# Designing a nanobody against a Coemansia ADF-H domain-containing protein

The target is an ADF-H domain-containing protein from Coemansia.

Target sequence: MACNLSDSQIAEAYSQVLSNDGIDWMVIGYGSTRDRLSLYASGDGGVTEMALHVPDEVVFCFISFEGSRVLVTHVAEKISGVQRARGLAHQKEVAGFFNHHDVTVNTAKPSELTPTMLRDKTRHLAIKKSK

Starting nanobody, numbered sequentially along the chain rather than by an antibody scheme: QVQLQESGGGLVQAGGSLRLSCAASGRISTIATIGWFRQAPGKEREFVAAIRWRSGSTKYVDSVKGRFTISRDNSKNTVYLEMNSLKPEDTAVYYCGASNISRLSSASERRYNYWGQGTQVTVSS

Folding the sequences together gives this model.
Amino acid sequence: MACNLSDSQIAEAYSQVLSNDGIDWMVIGYGSTRDRLSLYASGDGGVTEMALHVPDEVVFCFISFEGSRVLVTHVAEKISGVQRARGLAHQKEVAGFFNHHDVTVNTAKPSELTPTMLRDKTRHLAIKKSK
Amino acid sequence: QVQLQESGGGLVQAGGSLRLSCAASGRISTIATIGWFRQAPGKEREFVAAIRWRSGSTKYVDSVKGRFTISRDNSKNTVYLEMNSLKPEDTAVYYCGASNISRLSSASERRYNYWGQGTQVTVSS
């Protein structure tokens, strides 16, 4: 099962997050489509701001956090088994597109997206990069 | 797929007050910033104020600081511009715009993808 990542806004935002060019996070989602991802939002307010832009849907997030790049697969708790399976089936293709990520994280609630959680997931990488 | 509707404009005497509303509908999940701009006859559209849709952080042009307040009501998907101590030079058509980029560092209208129809504010001396 394939997804469509051809929206140029996705590639543009990805490049900007990677290079710290004015934004540090982005969120992509399906909108009303089954297999086409589009850019929902991006910004410069870190994980706390990004979490506020994670709707009750299946979305993928990419964030630069303390020198690490984190790819998030978010599947809201209320999402049906079919929609959940579709999103998880696309996860590998999305990870291939966001090929410069250091760690992947799965979430079900926006409240899980915190600096503490990301720091815990990236602590080893942050120590390595500082040396 | 985002629609914006301004309301609340009108005629007011100098020193008076108005509150503008910007009601958003459609794909609300893609709104990250709402901004107010204004355009006087013969002039370019200029930035007035902006607010991050989710966090509520704000930015103002210097000429309106202390007089104008931008705020949001997430339950109504509406942003307000409360304008106090109005001056004749505040006379303009006021537009609200929406962006999917949550960044206040640039006041450029080119960052905004969706616009309302505008509401006239006229301040008489």
């Amino acid at each position: 099962m394939a997804c469509n990542l051809s929206d140029s806004q996705i590639a543009e935002a990805y490049s900007q997050v990677l290079s710290n060019d004015g934004i540090d996070w982005m969120v992509i989602g399906y909108g009303s489509t089954r297999d086409r991802l589009s850019l929902y939002a991006s910004g410069d307010g870190g994980v706390t701001e990004m979490a506020l832009h994670v709707p009750d849907e299946v979305v993928f997030c990419f964030i630069s956090f303390e020198g690490s790049r984190v790819l998030v697969t978010h599947v809201a708790e209320k999402i049906s088994g079919v929609q959940r399976a579709r999103g998880l089936a696309h996860q590998k293709e999305v990870a291939g597109f966001f090929n410069h990520h250091d760690v992947t994280v799965n979430t079900a609630k926006p409240s899980e997206l915190t600096p503490t959680m990301l720091r815990d997931k990236t602590r080893h990488l942050a120590i390595k990069k500082s040396k | 797929q985002v629609q914006l509707q301004e309301s609340g404009g009108g005629l007011v005497q100098a020193g008076g007050s108005l509150r503008l509303s910007c009601a958003a509908s459609g794909r609300i999940s893609t709104i990250a910033t709402i901004g107010w701009f204004r355009q006087a006859p013969g002039k370019e559209r200029e930035f007035v104020a902006a607010i991050r849709w989710r966090s509520g952080s704000t930015k103002y042009v210097d000429s309106v600081k202390g007089r104008f307040t931008i705020s949001r009501d997430n339950s109504k998907n509406t942003v307000y511009l409360e304008m106090n101590s109005l001056k004749p030079e505040d006379t303009a058509v006021y537009y609200c715009g929406a962006s999917n980029i949550s960044r206040l560092s640039s006041a450029s209208e080119r960052r905004y993808n969706y616009w309302g129809q505008g509401t006239q504010v006229t301040v008489s001396s």

All structures and mutational effects described here come from computation, not experiment.

## CDR1 and CDR2 beside the target's Glu49 and His53

Introducing Ile31→Thr, Arg52→Tyr and Ser55→Asp into the binder is expected to lower affinity sharply. In the starting design, the current lead, Arg52 of CDR2 forms salt bridges with the target's Asp44 and Glu49, Ile31 of CDR1 grazes the target's His53, and Ser55 makes no steady contact. The mutant has no reliable docked structure, perhaps because it removes a positive charge facing acidic residues and adds a negative one nearby.

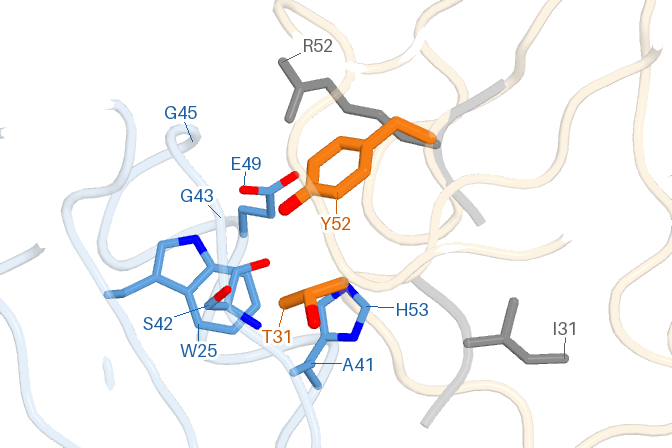
Ile31→Thr and Arg52→Tyr, overlaid on the lead's pose near target Ser42, Glu49 and His53, with old side chains gray, new ones orange and target residues blue. Here and below, any dashes link polar atoms that lie close in one sampled model; some don't hold up in repeat predictions, and the text doesn't count them.

The Ile31→Val, Ala32→Glu, Arg54→Tyr mutant loses much of its predicted affinity. In the lead, Arg54 rests against the target's helical Leu52 and His53, while Ala32 brushes the target's Ser42 and His53. Glutamate may be too large or too acidic there, but without a dependable model of the complex its effect cannot be separated from the others.

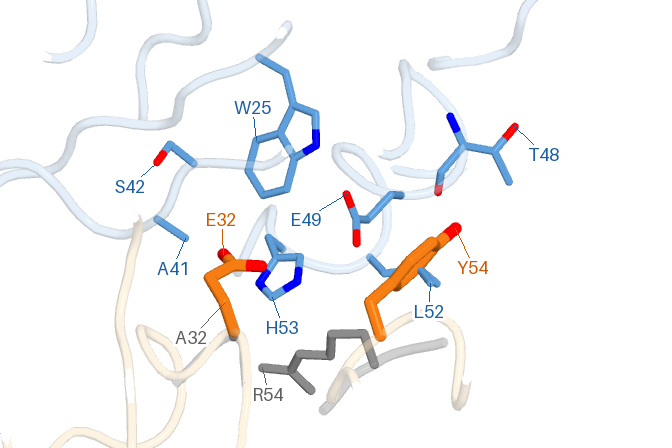
Arg54→Tyr and Ala32→Glu, overlaid on the lead's pose near target Glu49, Leu52 and His53.

## CDR3 and its neighbours along the target's strand

With Arg52→Ser, Asn100→Tyr and Ile101→Tyr in place, the binder is predicted to fall far short of the current lead. Asn100 of CDR3 normally hydrogen-bonds, backbone to backbone, with Ser42 on a target strand, and Ile101 lightly touches the target's Ile23 and Ser42. The mutant finds no convincing placement. Its rings may crowd this pairing, and serine cannot supply the charge of Arg52.

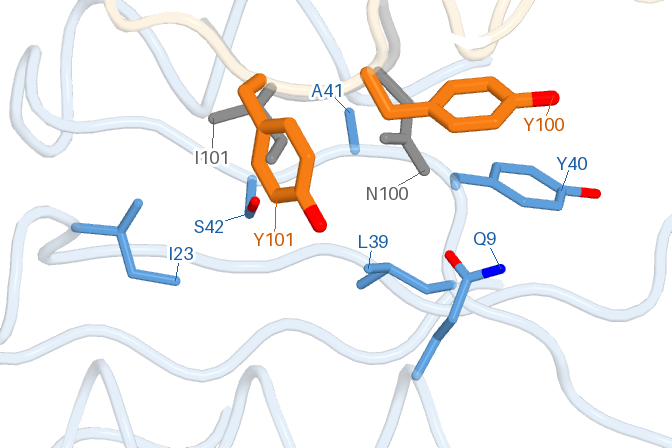
Asn100→Tyr and Ile101→Tyr, overlaid on the lead's pose near target Gln9, Ile23 and Ser42.

The modelled interaction between the target and the Ala32→Phe, Arg52→Ser, Asn100→Phe mutant suffers badly. Its position on the target is uncertain. Again the charge at 52 is gone, and bulky rings replace the binder's smaller residues beside the target's Ser42.

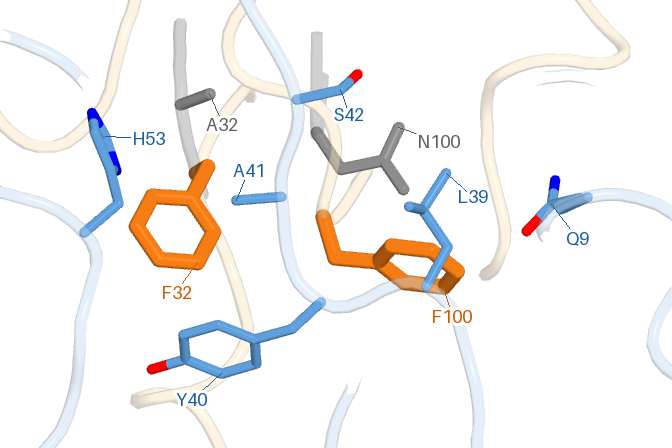
Asn100→Phe and Ala32→Phe near target Tyr40, Ser42 and His53.

With Ser29→Ala, Ile31→Val and Ala32→Arg, predicted binding is much weaker than for the current lead. No clear binding mode emerges, although Arg52 and CDR3 are unchanged. Ser29 has no steady contact to lose and the other replaced residues barely reach the target, so lost contacts explain little. Arginine may not fit at 32, or CDR1 may change shape.

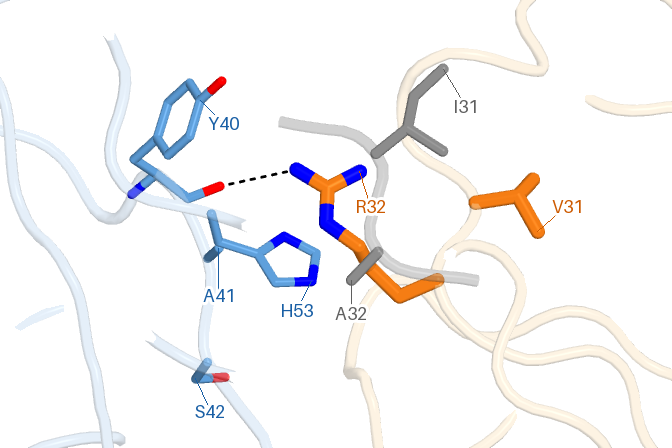
Ala32→Arg and Ile31→Val near target Tyr40, Ser42 and His53.

Combining Ala32→Trp, Arg52→Phe and Asn100→Phe is expected to reduce affinity greatly. The complex cannot be modelled with confidence. Phenylalanine offers no charge to the target's Asp44 and Glu49, and tryptophan needs far more room beside the target's Ser42 and His53 than alanine does.

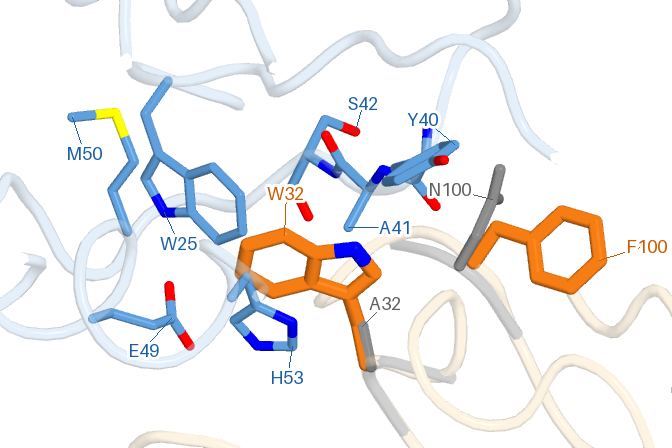
Ala32→Trp and Asn100→Phe, overlaid on the lead's pose near target Trp25, Ser42 and His53.

The Thr30→Met, Ser102→Arg, Arg103→Leu mutant shows a steep drop in predicted affinity. In the lead, Ser102 makes backbone hydrogen bonds with the target's Ser42 and Asp44 and also bonds to its Glu49. Arg103 lies against the target's Gly22 and Asp44, hydrogen-bonding to the Gly22 backbone, while Thr30 skims the target's Tyr40. The mutant does not dock reliably, possibly because a backbone held so close leaves no space for arginine at 102.

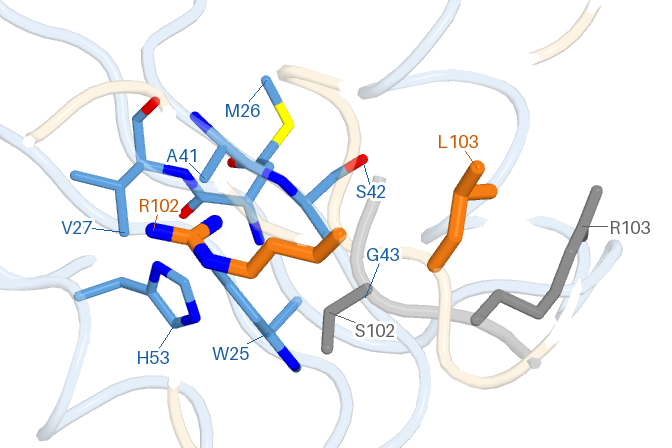
Ser102→Arg and Arg103→Leu, overlaid on the lead's pose near target Trp25, Ser42 and His53.

Carrying Ser55→Asp, Ile101→Phe and Ser102→Thr, the binder appears in the model to underperform the current lead by a wide margin. Its pose is unresolved. Threonine keeps the hydroxyl but adds a branch next to the backbone that pairs with the target's Ser42 and Asp44. That could be enough, though the new ring or negative charge could also be responsible.

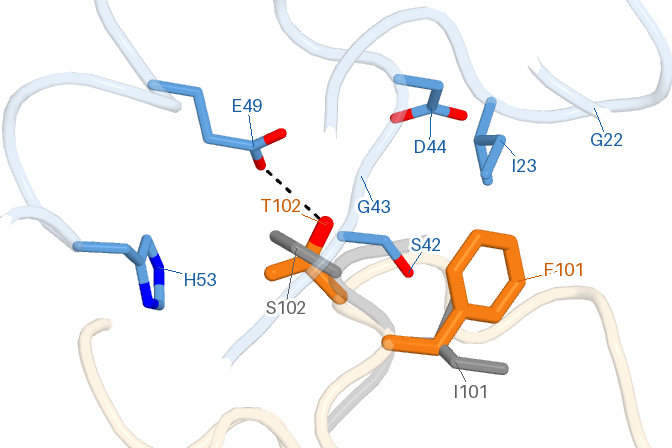
Ser102→Thr and Ile101→Phe near target Ile23, Ser42, Asp44 and Glu49.

For the Arg52→His, Arg54→His, Arg103→Trp mutant, the predicted interaction deteriorates severely. No trustworthy complex results. Histidine is shorter than arginine and mostly neutral, and tryptophan is uncharged, so the binder probably no longer complements the acidic surface around the target's Asp44 and Glu49. The starting design remains the lead.

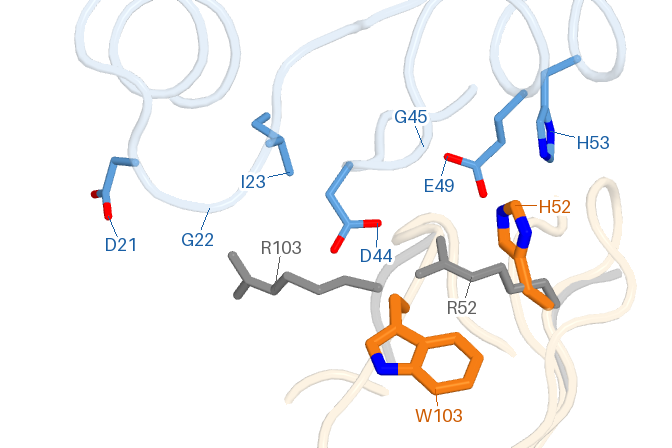
Arg103→Trp and Arg52→His, overlaid on the lead's pose near target Gly22, Asp44 and Glu49.

## CDR1 and the surface around the target's Tyr40

With Ser29→Asn, computed binding is stronger than for the current lead. Serine has no steady partner, whereas asparagine settles against the target's Tyr40 and Pro55 and hydrogen-bonds to its Glu57. The longer polar side chain apparently extends the interface onto unused surface. This mutant becomes the lead.

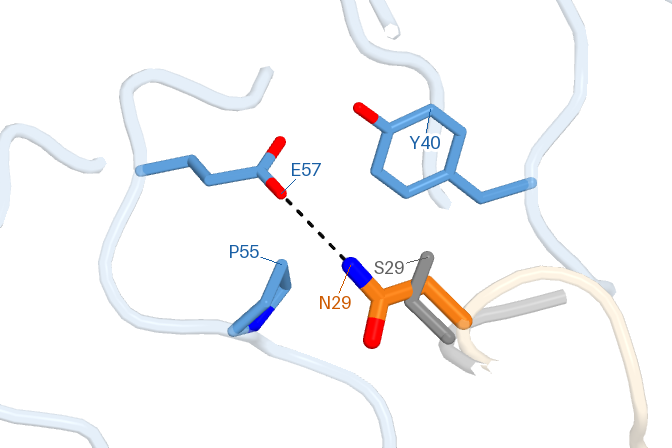
Ser29→Asn near target Tyr40, Pro55 and Glu57.

Adding Asn29→Phe, Arg52→Lys and Ile101→Thr is expected to raise affinity. Phe29 lies against the target's Tyr40, a suitable partner for an aromatic ring, but gives up Pro55 and Glu57. Lys52 preserves the salt bridges to the target's Asp44 and Glu49, and Thr101 replaces a glancing contact with a hydrogen bond to the target's Ser42.

Elsewhere, the binder's Thr30 eases away from the target's Tyr40, and Arg54 loses a hydrogen bond to the target's Leu52 backbone, both contacts seen in the Asn29 lead. The gain cannot be assigned to any single mutation, and all three are carried forward.

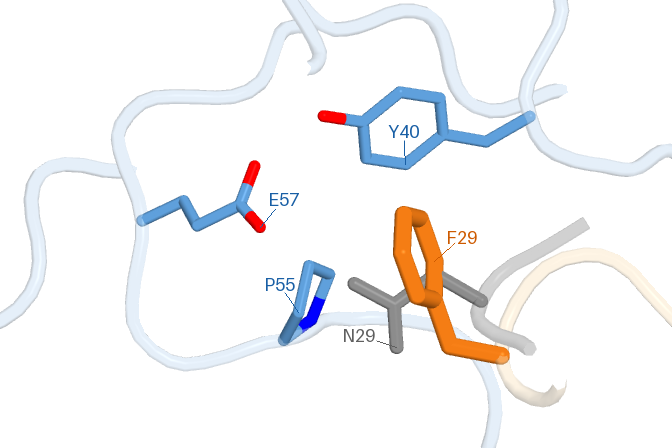
Asn29→Phe near target Tyr40, Pro55 and Glu57.

The Ile31→Gln mutant loses a great deal of predicted affinity. Isoleucine only grazes the target's His53 and glutamine makes no steady contact, yet the hydrogen bond from the binder's Thr101 to the target's Ser42 also disappears. Ile31 may therefore help position the binding loops. This would fit the earlier threonine and valine mutants, although those carried other changes. The lead keeps Ile31.

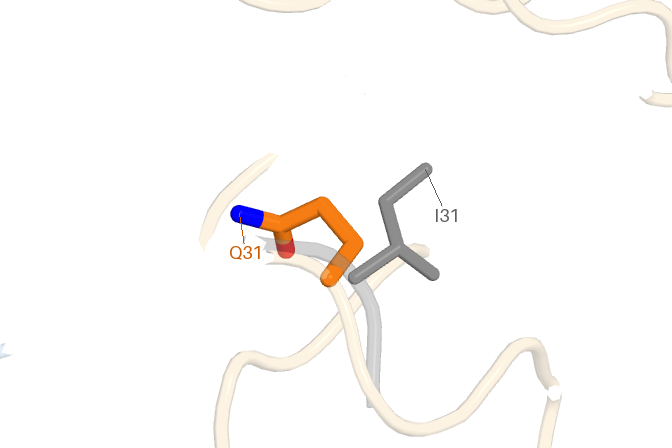
Ile31→Gln, with no target residue close enough to be drawn.

## CDR3 and the rim of the interface

With Ser55→Gly, Ser102→Ala and Arg111→Gln in place, the binder is predicted to outbind the current lead. Ala102 retains the backbone bonds to the target's Ser42 and Asp44 while giving up the bond to Glu49, which suggests that small size matters more here than a hydroxyl.

Position 55 shifts its light touch from the target's Glu49 to Leu52, and Arg54 regains its bond to the target's Leu52 backbone, perhaps helped by the flexibility of glycine. Gln111 drops a marginal contact with the target's Gln16. The individual contributions are unknown, and all three mutations enter the lead.

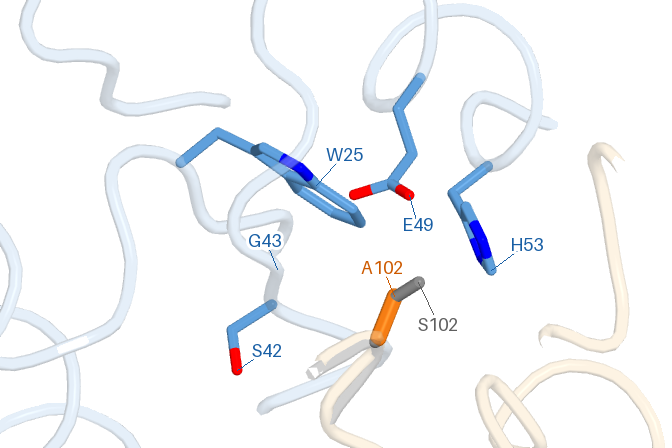
Ser102→Ala near target Trp25, Ser42, Glu49 and His53.

The computed interaction between the target and the Phe29→Ile, Ala102→Lys, Arg103→Lys mutant suffers heavily. No well-defined complex forms in the model. Like arginine and threonine before it, lysine at 102 may obstruct the close approach to the target's strand. However, the mutant also replaces Phe29 on the target's Tyr40 and Arg103 on its Gly22 and Asp44.

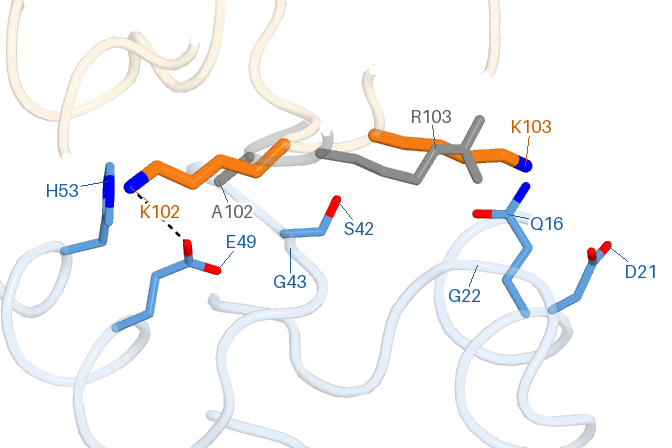
Ala102→Lys and Arg103→Lys near target Gly22, Ser42 and Glu49.

With Arg27→Lys, predicted binding is about the same as for the current lead. Arg27 of CDR1 just reaches the target's Ser38, and lysine makes no steady contact. That peripheral touch seems to contribute little, and the mutation is not retained.

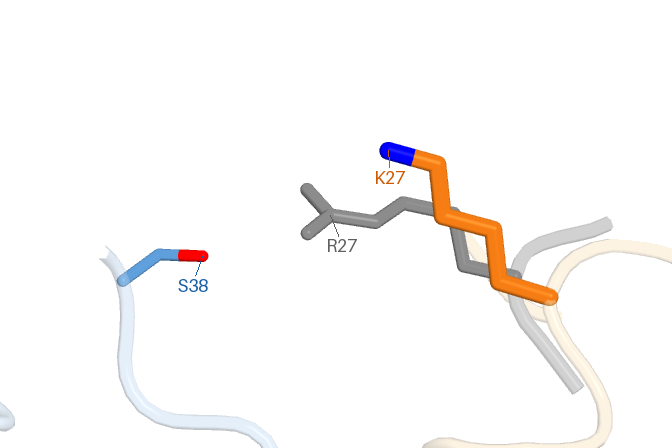
Arg27→Lys near target Ser38.

Introducing Phe29→Trp, Thr30→Met and Asn100→Gln is expected to leave affinity essentially intact. Trp29 stays on the target's Tyr40 and reaches Gly31, while Met30 adds a faint touch on the target's Leu39. Gln100 keeps the backbone pairing with the target's Ser42 and the hydrogen bond that Asn100 now makes to its Gln9, and also bonds to the target's backbone at Leu39 and Tyr40. The contacts do not explain the absence of a gain, though ordering longer side chains may carry a cost. The lead is unchanged.

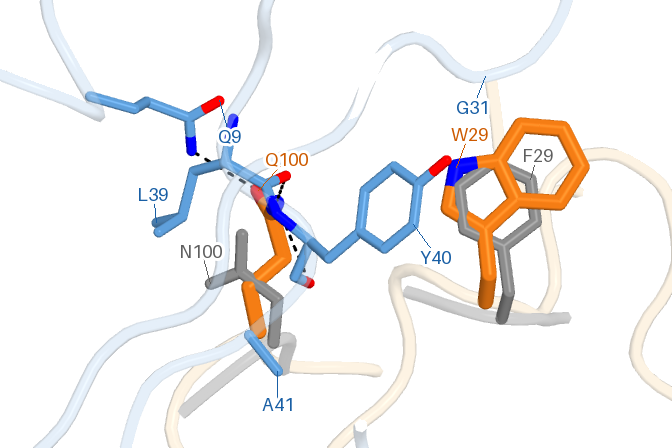
Asn100→Gln and Phe29→Trp near target Gln9, Gly31, Leu39 and Tyr40.

## The overall design and the target's preferences

The best design carries Ser29→Phe, Arg52→Lys, Ser55→Gly, Ile101→Thr, Ser102→Ala and Arg111→Gln. Its interface is modelled with confidence, and it is predicted to bind far better than the starting nanobody.

Final sequence: QVQLQESGGGLVQAGGSLRLSCAASGRIFTIATIGWFRQAPGKEREFVAAIKWRGGSTKYVDSVKGRFTISRDNSKNTVYLEMNSLKPEDTAVYYCGASNTARLSSASERQYNYWGQGTQVTVSS

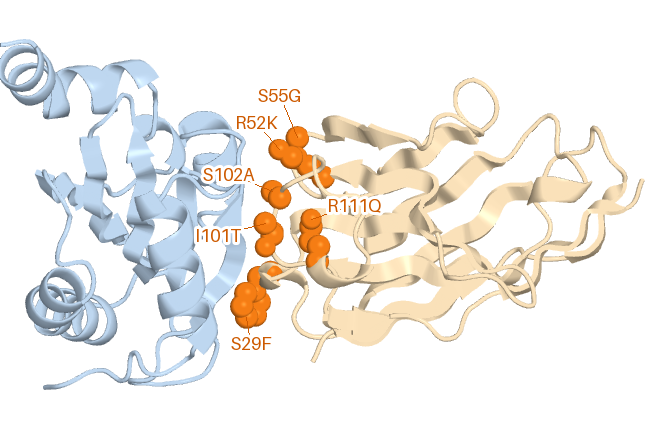
The final complex, with the target pale blue, the binder pale orange and side chains that differ from the start as orange spheres.

The predictions favor a CDR3 backbone paired closely with the target's Ser42 and Asp44. On the binder, this goes with asparagine or glutamine at 100 to reach the target's Gln9, threonine at 101 to bond with its Ser42, and alanine or serine at 102. They also favor lysine or arginine at 52, facing the target's Asp44 and Glu49, and a residue at 29 that packs against its Tyr40, such as asparagine, phenylalanine or tryptophan. Arg54 on the target's Leu52 and His53, and Arg103 on its Gly22 and Asp44, are worth retaining, although neither was changed alone.

The predictions argue against replacing Ile31, most directly with glutamine. They also disfavor removing the charge at 52, enlarging Ala32, exceeding the size of serine at 102, and placing aromatic rings at 100 or 101 or aspartate at 55. These latter cautions all rest on combined mutations, so each remains an inference.